Designing an antibody Fv against FlgB

A helical surface that mixes hydrophobic, polar and charged side chains poses a chemical problem: a binder must cover the greasy parts while leaving polar groups with partners or with water. The site considered here, on the flagellar basal body rod protein FlgB from Bacillota, is such a surface.

Target sequence: MSGLFSDTTLVALEKALDASGMRQKVIAHNIANVNTSGFKRSYVAFEEELQQALGRNRRLGLRRLDARHMGPARNLQEVQPQVKRDLSTSMRPDGNNVDIDLENTELAINSIMYNTAATRLNQKLQQLRYIINGGR

Starting Fv: VH: DVQLQESGPGLVKPSQSLSLTCSVTGYSITKVGLWNWIRQFPGNKLEWMGYITNDGDTFYNPSLKNRVSITRDTSKNQFFLKLNSVTAEDTARYYCTRFRLALDYWGQGTLVTVSA VL: DIVMTQSQKFMSTSVGDRVSITCKASQNVQSYLAWYQQKPGQSPKLLIYSASNRHTGVPDRFTGSGSGTDFTLTINNMKSEDLADYFCQQNYAAPFTFGAGTKLELK

Modelled complex:
């Protein structure tokens, strides 16, 4: 197992699954609070942090403090999904900013991303098992 | 009311690139949704080509991954298709669509013919 | 890739008939299945999402059923305006894939 998660592609797939699992819980919590006065929805931030870890240089100057560590693969394994609150204002009189139709859409899209990543991970693991078993 | 409209050249020479624009009104492409390109071949076969998310992330059909790119301009509320190295087999009607729970809004489609 | 199979390419029917169009997925797609109608010269239009939910404005003579791998679109009391191509499509996992379509024709 440890060798599989040192592969950059496998680590990215595992992080995508973790983010999608967390998003499902967060979206379900938003939906459960659609009638809670003053409630502010939460969301999961992941893709921006993943892009930063993959070495896109357009975000922070701190990456240039140690040139020996400036590279595209800088510590991908440290990237974690972050739960954040959306403090945006709402047209609802109770201050709740949950839009149930948008939350359901995000849930559907998150399900597609999860299923796609899970299918690709399973195919990769089956390919490795096939190779280990001599083509069986 | 959400509307999508394809635009671009209807005739492209082999080996060149096909470029199309989808103009969206009534809904921001930065709001939740997947923004897709789909083509329909002679004989009515439908093929999903890829999408760009409301956050700008892309996913392409593996059958096209080396030739296709999808981009956007959020200030104009537009997204774009580029298909490189076209052949006559790329002759099709090209649609842009929005996915929310399914592909709920489609443009009218634009016919692109690849011919010498 | 998930292969979507519509075994009947053409179906002959009459006004007033009950028509059932089938779609089979090569793997379990749960209820992540949509149906589209396409009339000549027009774009596809969404009929059914999530296997059984009618899109806004779709007449209730259209019903979707099934889950997993086997899905059916049923048209009760077929009307002449229902003569079209019908496509199923899975949105369980990218790449999204479509059936080859079923064309309804008059007898």
């Amino acid at each position: 197992m440890s060798g599989l998660f040192s592969d950059t592609t496998l680590v990215a797939l595992e992080k995508a699954l973790d983010a999608s699992g967390m998003r499902q819980k967060v979206i379900a919590h938003n939906i459960a609070n659609v009638n809670t006065s003053g409630f502010k929805r939460s969301y999961v931030a992941f893709e921006e942090e993943l892009q930063q870890a993959l070495g896109r240089n357009r975000r922070l100057g701190l990456r240039r403090l140690d040139a020996r560590h400036m590279g595209p693969a800088r510590n991908l394994q440290e990237v974690q999904p972050q739960v954040k609150r959306d403090l945006s204002t709402s047209m609802r009189p109770d201050g709740n900013n949950v839009d149930i139709d948008l939350e359901n859409t995000e849930l559907a899209i998150n399900s597609i991303m999860y299923n796609t990543a899970a299918t690709r991970l399973n195919q990769k693991l089956q390919q490795l098992r096939y190779i280990i078993n001599g083509g069986r | 009311d959400v509307q999508l409209q394809e635009s671009g050249p209807g005739l492209v020479k082999p080996s060149q690139s096909l470029s199309l624009t989808c103009s969206v009104t009534g809904y921001s492409i930065t709001k939740v949704g997947l923004w897709n390109w789909i083509r329909q071949f002679p004989g009515n076969k439908l093929e999903w080509m890829g999408y760009i998310t409301n956050d700008g992330d892309t996913f392409y059909n593996p059958s096209l991954k080396n030739r296709v790119s999808i981009t956007r301009d959020t200030s104009k509320n537009q997204f774009f298709l580029k298909l490189n190295s076209v052949t006559a087999e790329d002759t099709a009607r090209y649609y842009c669509t929005r996915f929310r729970l399914a592909l709920d809004y489609w443009g009218q489609g634009t016919l692109v013919t690849v011919s010498a | 890739d998930i292969v979507m199979t519509q075994s009947q390419k053409f179906m002959s029917t009459s006004v007033g008939d009950r028509v059932s169009i089938t779609c089979k997925a090569s793997q379990n797609v749960q209820s992540y299945l949509a149906w589209y109608q396409q009339k000549p010269g027009q774009s596809p239009k969404l009929l059914i999402y999530s296997a059984s939910n009618r899109h806004t404005g779709v007449p209730d003579r259209f019903t979707g059923s099934g889950s997993g791998t086997d899905f059916t679109l049923t048209i009760n009391n077929m009307k002449s305006e229902d003569l079209a191509d019908y496509f199923c499509q899975q949105n369980y996992a990218a790449p999204f894939t479509f059936g080859a379509g079923t064309k309804l024709e008059l007898k």

Numbering is sequential along each chain rather than by an antibody scheme. Every structure and change in binding described here is computed, not measured. Each variant is made from, and compared with, the working design, meaning the best so far.

1. What happens with heavy-chain Y27L and light-chain Y92L? The first tyrosine, in CDR-H1, grazes target L102. The second, in CDR-L3, rests against target N115 and forms a backbone hydrogen bond to it. Prediction: The variant ranks far lower and is dropped. No reliable binding pose emerges, so contacts cannot show which replacement is responsible.

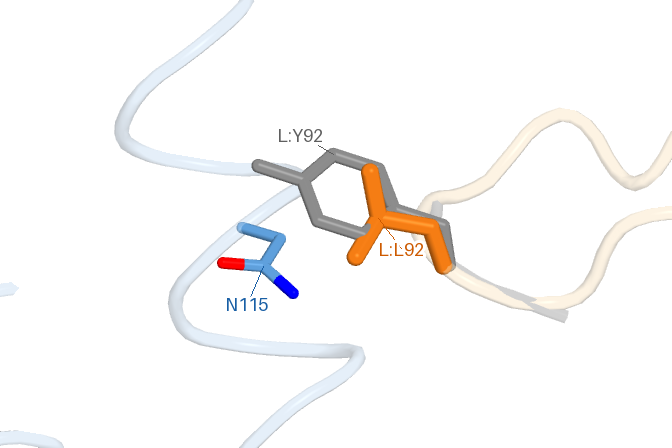
Light-chain Y92L beside target N115, with the old side chain gray, the new one orange and the target blue. Only one of the repeated predictions is pictured each time, with dashes for its possible hydrogen bonds; the discussion ignores those that don't recur across predictions.

2. How do light-chain Y92S and F96Y fare together? These CDR-L3 aromatics touch target N115 and I112, respectively. Prediction: The pair scores far below the working design and cannot be placed with confidence. Removing one ring may cost packing, while adding a hydroxyl to the other may put a polar group against isoleucine.

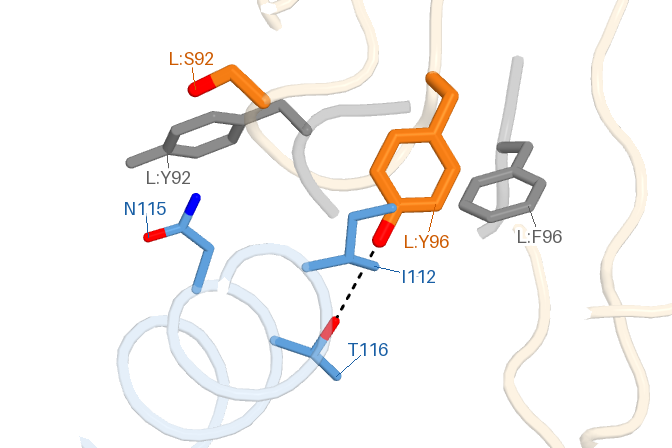
Light-chain Y92S and F96Y with target I112, N115 and T116.

3. What do heavy-chain F99L and light-chain N91L do? The CDR-H3 phenylalanine covers target I109 and I112, while the CDR-L3 asparagine just reaches I112. Prediction: They are predicted to be tolerated, without gain, so the working design stays. Both leucines make only light contact, and heavy-chain Y51 now meets target M113, perhaps offsetting the lost ring.

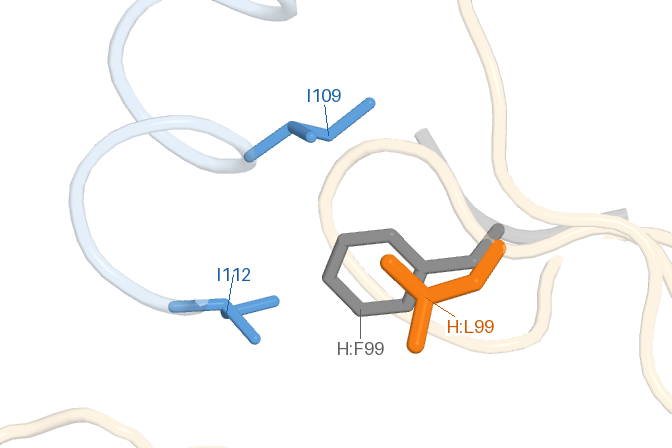
Heavy-chain F99L with target I109 and I112.

4. What follows from heavy-chain F59S and L101V? The CDR-H2 phenylalanine lies against target T116, and the CDR-H3 leucine skims target N104, T105 and A108. Prediction: The variant ranks about level and is not kept. Serine brushes target R120 and valine brushes A108. Heavy-chain Y51 gains target M113, and heavy-chain D55 and D57 no longer crowd the like-charged target E47, which may balance the lost packing.

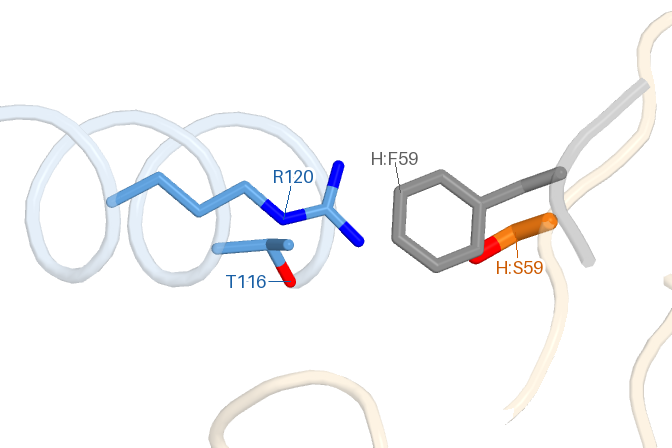
Heavy-chain F59S with target T116 and R120.

5. How does the design respond to heavy-chain Y27V and R100M? The tyrosine lightly touches target L102, while the CDR-H3 arginine lies along target T105 and hydrogen-bonds to it. Prediction: It underperforms in silico. The binder shifts and methionine meets target D101. Heavy-chain K31 gains a salt bridge to target D99, but heavy-chain V32 loses target T105 and E106. The new contacts apparently fail to repay those surrendered.

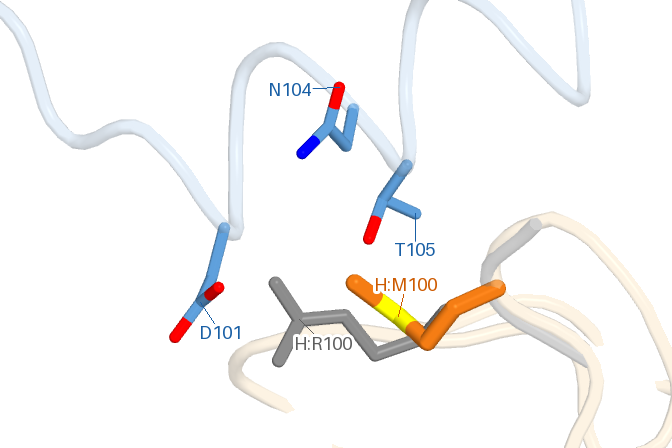
Heavy-chain R100M with target D101, N104 and T105, the old binder overlaid on the new pose.

6. What is the effect of heavy-chain G33W and D57H? The CDR-H1 glycine scarcely reaches target I109, and the CDR-H2 aspartate sits near target E47. Prediction: This variant ranks lower. Tryptophan meets target T105, histidine finds no lasting partner, and in the altered pose heavy-chain F99 loses target I109. The added bulk may displace the binder enough to outweigh any relief from charge repulsion.

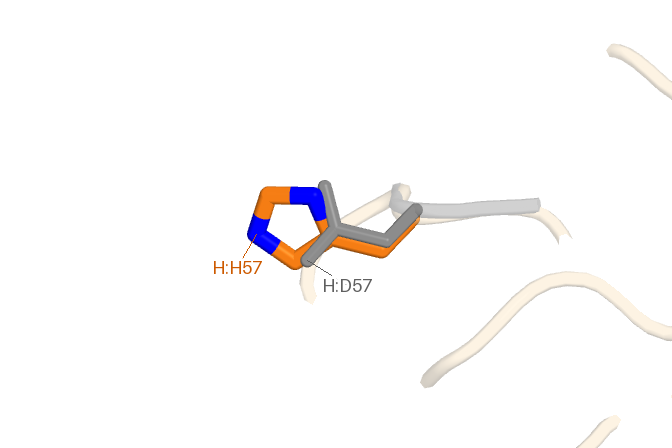
Heavy-chain D57H, the old binder overlaid on the new pose, with no target residue near enough to draw.

7. Where do heavy-chain V32Y and T53W leave the design? The CDR-H1 valine nestles among target L102, T105 and E106, and the CDR-H2 threonine touches target M113. Prediction: The replacements are predicted to be severely damaging, and no dependable pose is found. Large rings may not fit where small side chains already reach the target.

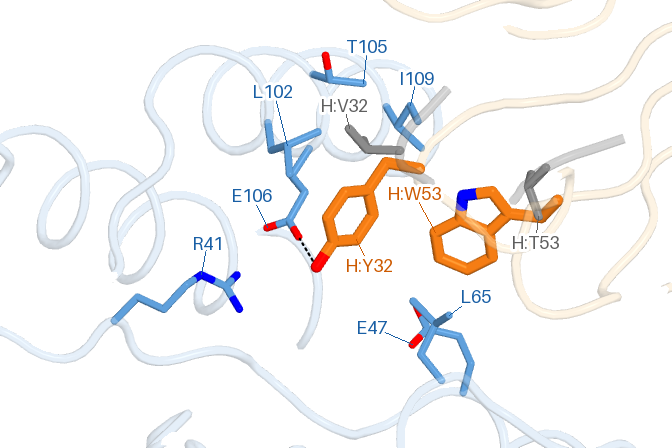
Heavy-chain V32Y and T53W with target R41, E47, L65, L102, T105, E106 and I109.

8. What about heavy-chain R100N with light-chain Y92F? The original residues touch and hydrogen-bond to target T105 and N115, respectively. Prediction: The variant scores below the working design. Both hydrogen bonds persist and phenylalanine still rests on target N115, but the pose moves and asparagine lacks arginine's packing against target T105. A hydrogen bond alone may be insufficient there.

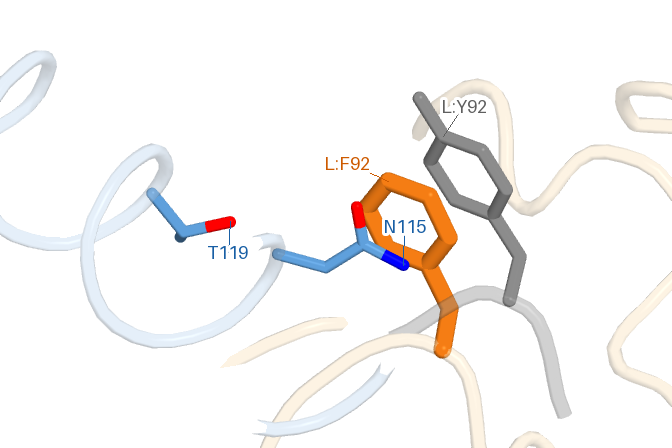
Light-chain Y92F with target N115 and T119.

9. How do heavy-chain D55Y and light-chain Y92Q perform? The CDR-H2 aspartate lies near the acidic target E47, and the tyrosine leans on target N115. Prediction: Together they underperform in silico. The new tyrosine contacts target E47, while glutamine keeps only the backbone hydrogen bond to N115. Lost light-chain packing is a plausible cause, though it is not isolated.

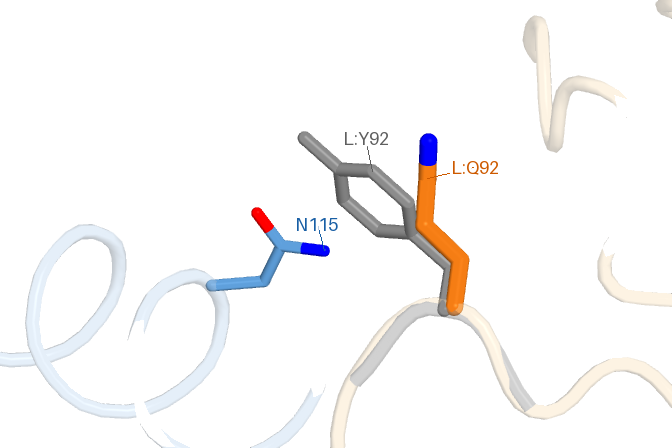
Light-chain Y92Q with target N115.

10. What comes of heavy-chain L101F and light-chain N91D? The leucine has marginal contact with target N104, T105 and A108, as does the asparagine with target I112. Prediction: The ranking is essentially unchanged, and neither replacement is kept. Phenylalanine sits more fully against the same residues, while aspartate stays at the edge of target I112. A charge near that hydrophobic side chain may cancel a packing gain.

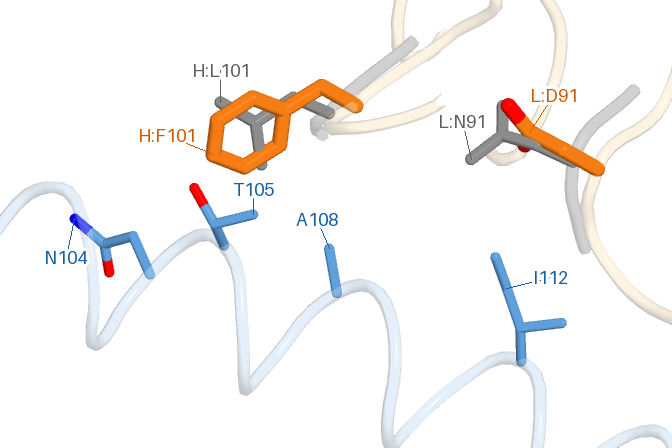
Heavy-chain L101F and light-chain N91D with target N104, T105, A108 and I112.

11. How does heavy-chain D55A combine with heavy-chain R100W? The aspartate neighbors target E47, and the arginine engages target T105. Prediction: The combination is predicted to be damaging. Alanine has no stable contact, and tryptophan spreads over target N104, T105 and A108 without the hydrogen bond. The binder moves, taking heavy-chain V32 off target T105 and E106, which may explain the decline.

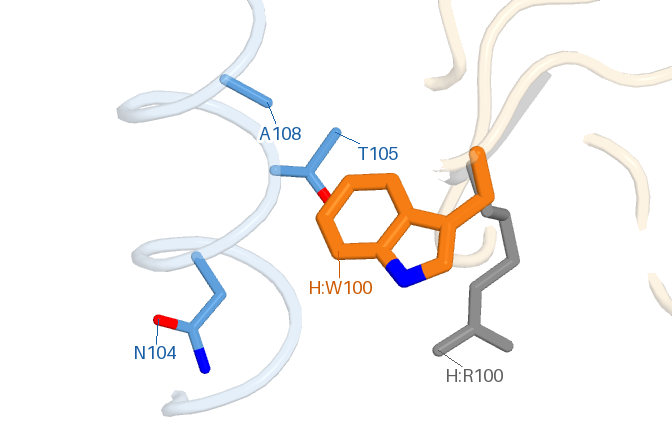
Heavy-chain R100W with target N104, T105 and A108, the old binder overlaid on the new pose.

12. What results from heavy-chain L34W with light-chain Y92Q? The CDR-H1 leucine meets target I109, and the tyrosine meets target N115. Prediction: The variant ranks far below the working design, which is still the starting Fv. Its pose is uncertain. Since the same glutamine accompanies a smaller decline in variant 9, crowding by tryptophan may add to the harm.

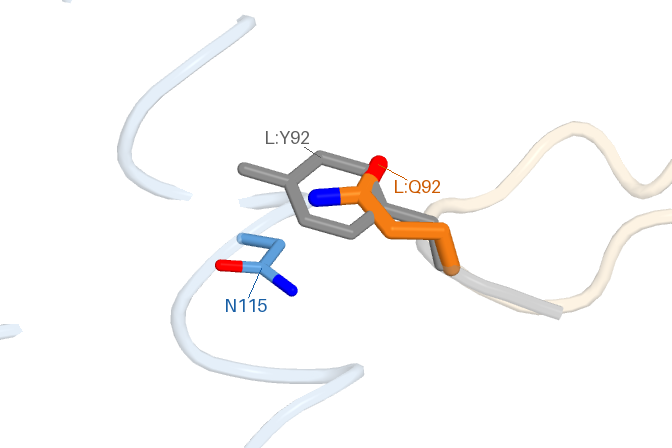
Light-chain Y92Q beside target N115.

13. What happens with heavy-chain V32P and D57Y? The valine contacts target L102, T105 and E106, while the aspartate faces the like charge of target E47. Prediction: The variant outperforms the working design in silico and takes its place. Proline keeps valine's partners. Tyrosine lies against target E47, E48 and Q51 and hydrogen-bonds to the E48 backbone. As the pose adjusts, heavy-chain R100 gains a hydrogen bond to the target D101 backbone, heavy-chain F59 moves from target T116 to M113, and light-chain Y32 loses its hydrogen bond to target S111. Exchanging repulsion for contact probably helps, and proline may steady its loop, but their shares cannot be separated.

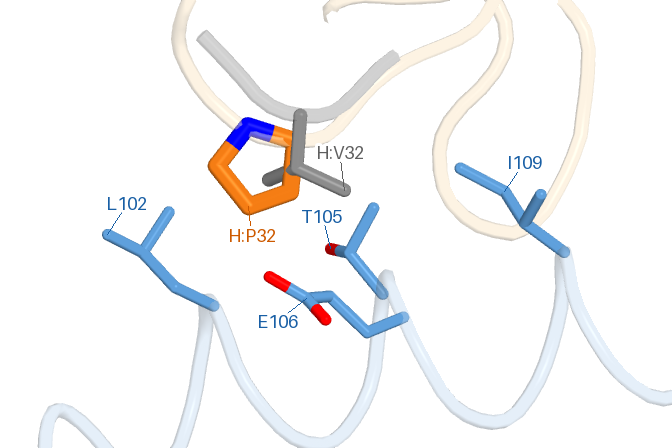
Heavy-chain V32P with target L102, T105, E106 and I109.

14. How do heavy-chain L34N and light-chain A94F fare? The leucine touches target I109, and the CDR-L3 alanine makes a backbone hydrogen bond to target T116. Prediction: The variant ranks far lower and is discarded, with no trustworthy pose. Asparagine may be a poor partner for isoleucine, or phenylalanine may obstruct the backbone's close approach.

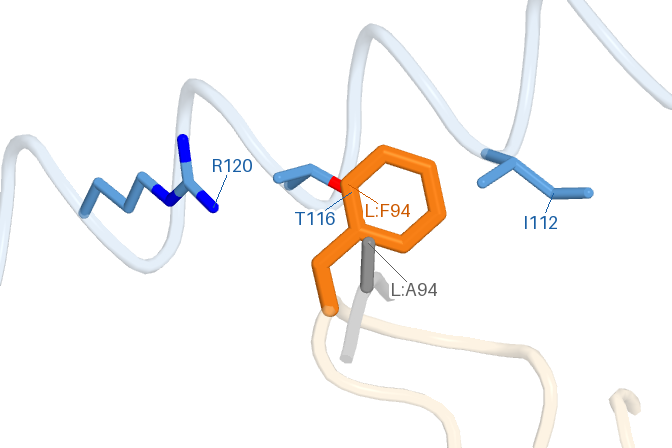
Light-chain A94F with target I112, T116 and R120, the variant overlaid on the earlier design's pose.

15. What do heavy-chain N54Y and F59D do? Both sit in CDR-H2, where the asparagine grazes target I109 and the phenylalanine rests on target M113. Prediction: The variant scores above the working design, and both replacements are kept. Tyrosine covers target E106 and I109, and aspartate forms a salt bridge with target R120. Heavy-chain Y57 trades target E48 for M113, while heavy-chain D55 again approaches target E47. Added packing and charge pairing likely outweigh that repulsion, though neither replacement is tested alone.

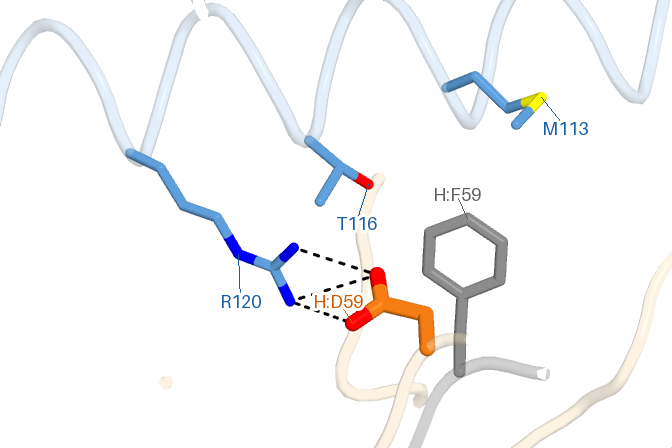
Heavy-chain F59D with target M113, T116 and R120.

Variant 15 is the best design overall. It carries heavy-chain V32P, N54Y, D57Y and F59D, ranks far higher than the start, and has a confidently predicted interface.

Final Fv: VH: DVQLQESGPGLVKPSQSLSLTCSVTGYSITKPGLWNWIRQFPGNKLEWMGYITYDGYTDYNPSLKNRVSITRDTSKNQFFLKLNSVTAEDTARYYCTRFRLALDYWGQGTLVTVSA VL: DIVMTQSQKFMSTSVGDRVSITCKASQNVQSYLAWYQQKPGQSPKLLIYSASNRHTGVPDRFTGSGSGTDFTLTINNMKSEDLADYFCQQNYAAPFTFGAGTKLELK

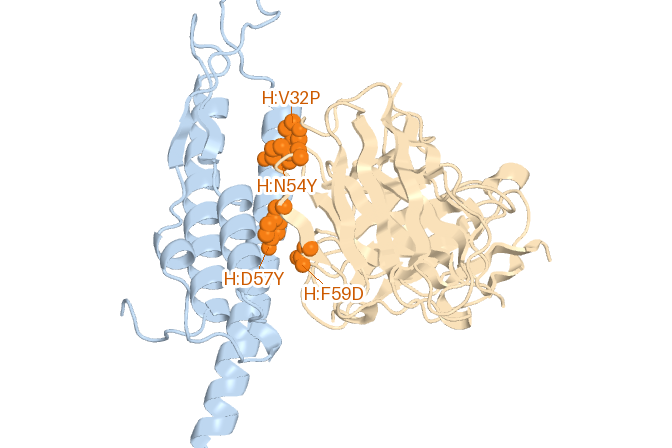
The final complex, with the target pale blue, the binder pale orange and side chains that differ from the start as orange spheres.

The predictions favor a hydrophobic center, with heavy-chain L34 and F99 and light-chain F96 covering target I109 and I112. On one side, compact heavy-chain P32 and long, hydrogen-bonding R100 hold the region around target T105. On the other, light-chain Y92 and small A94 offer backbone hydrogen bonds to target N115 and T116. In CDR-H2, the favored pattern is tyrosine at heavy-chain 54 and 57, spanning acidic and hydrophobic neighbors, with an acid at 59 facing target R120.

Because replacements come in pairs, the cautions are inferences. The predictions argue against replacing light-chain Y92 or heavy-chain L34 and R100, and against large rings at heavy-chain 32, 33 and 53 or light-chain 94. Removing an acid near target E47, or simply enlarging a contact, does not ensure better predicted binding.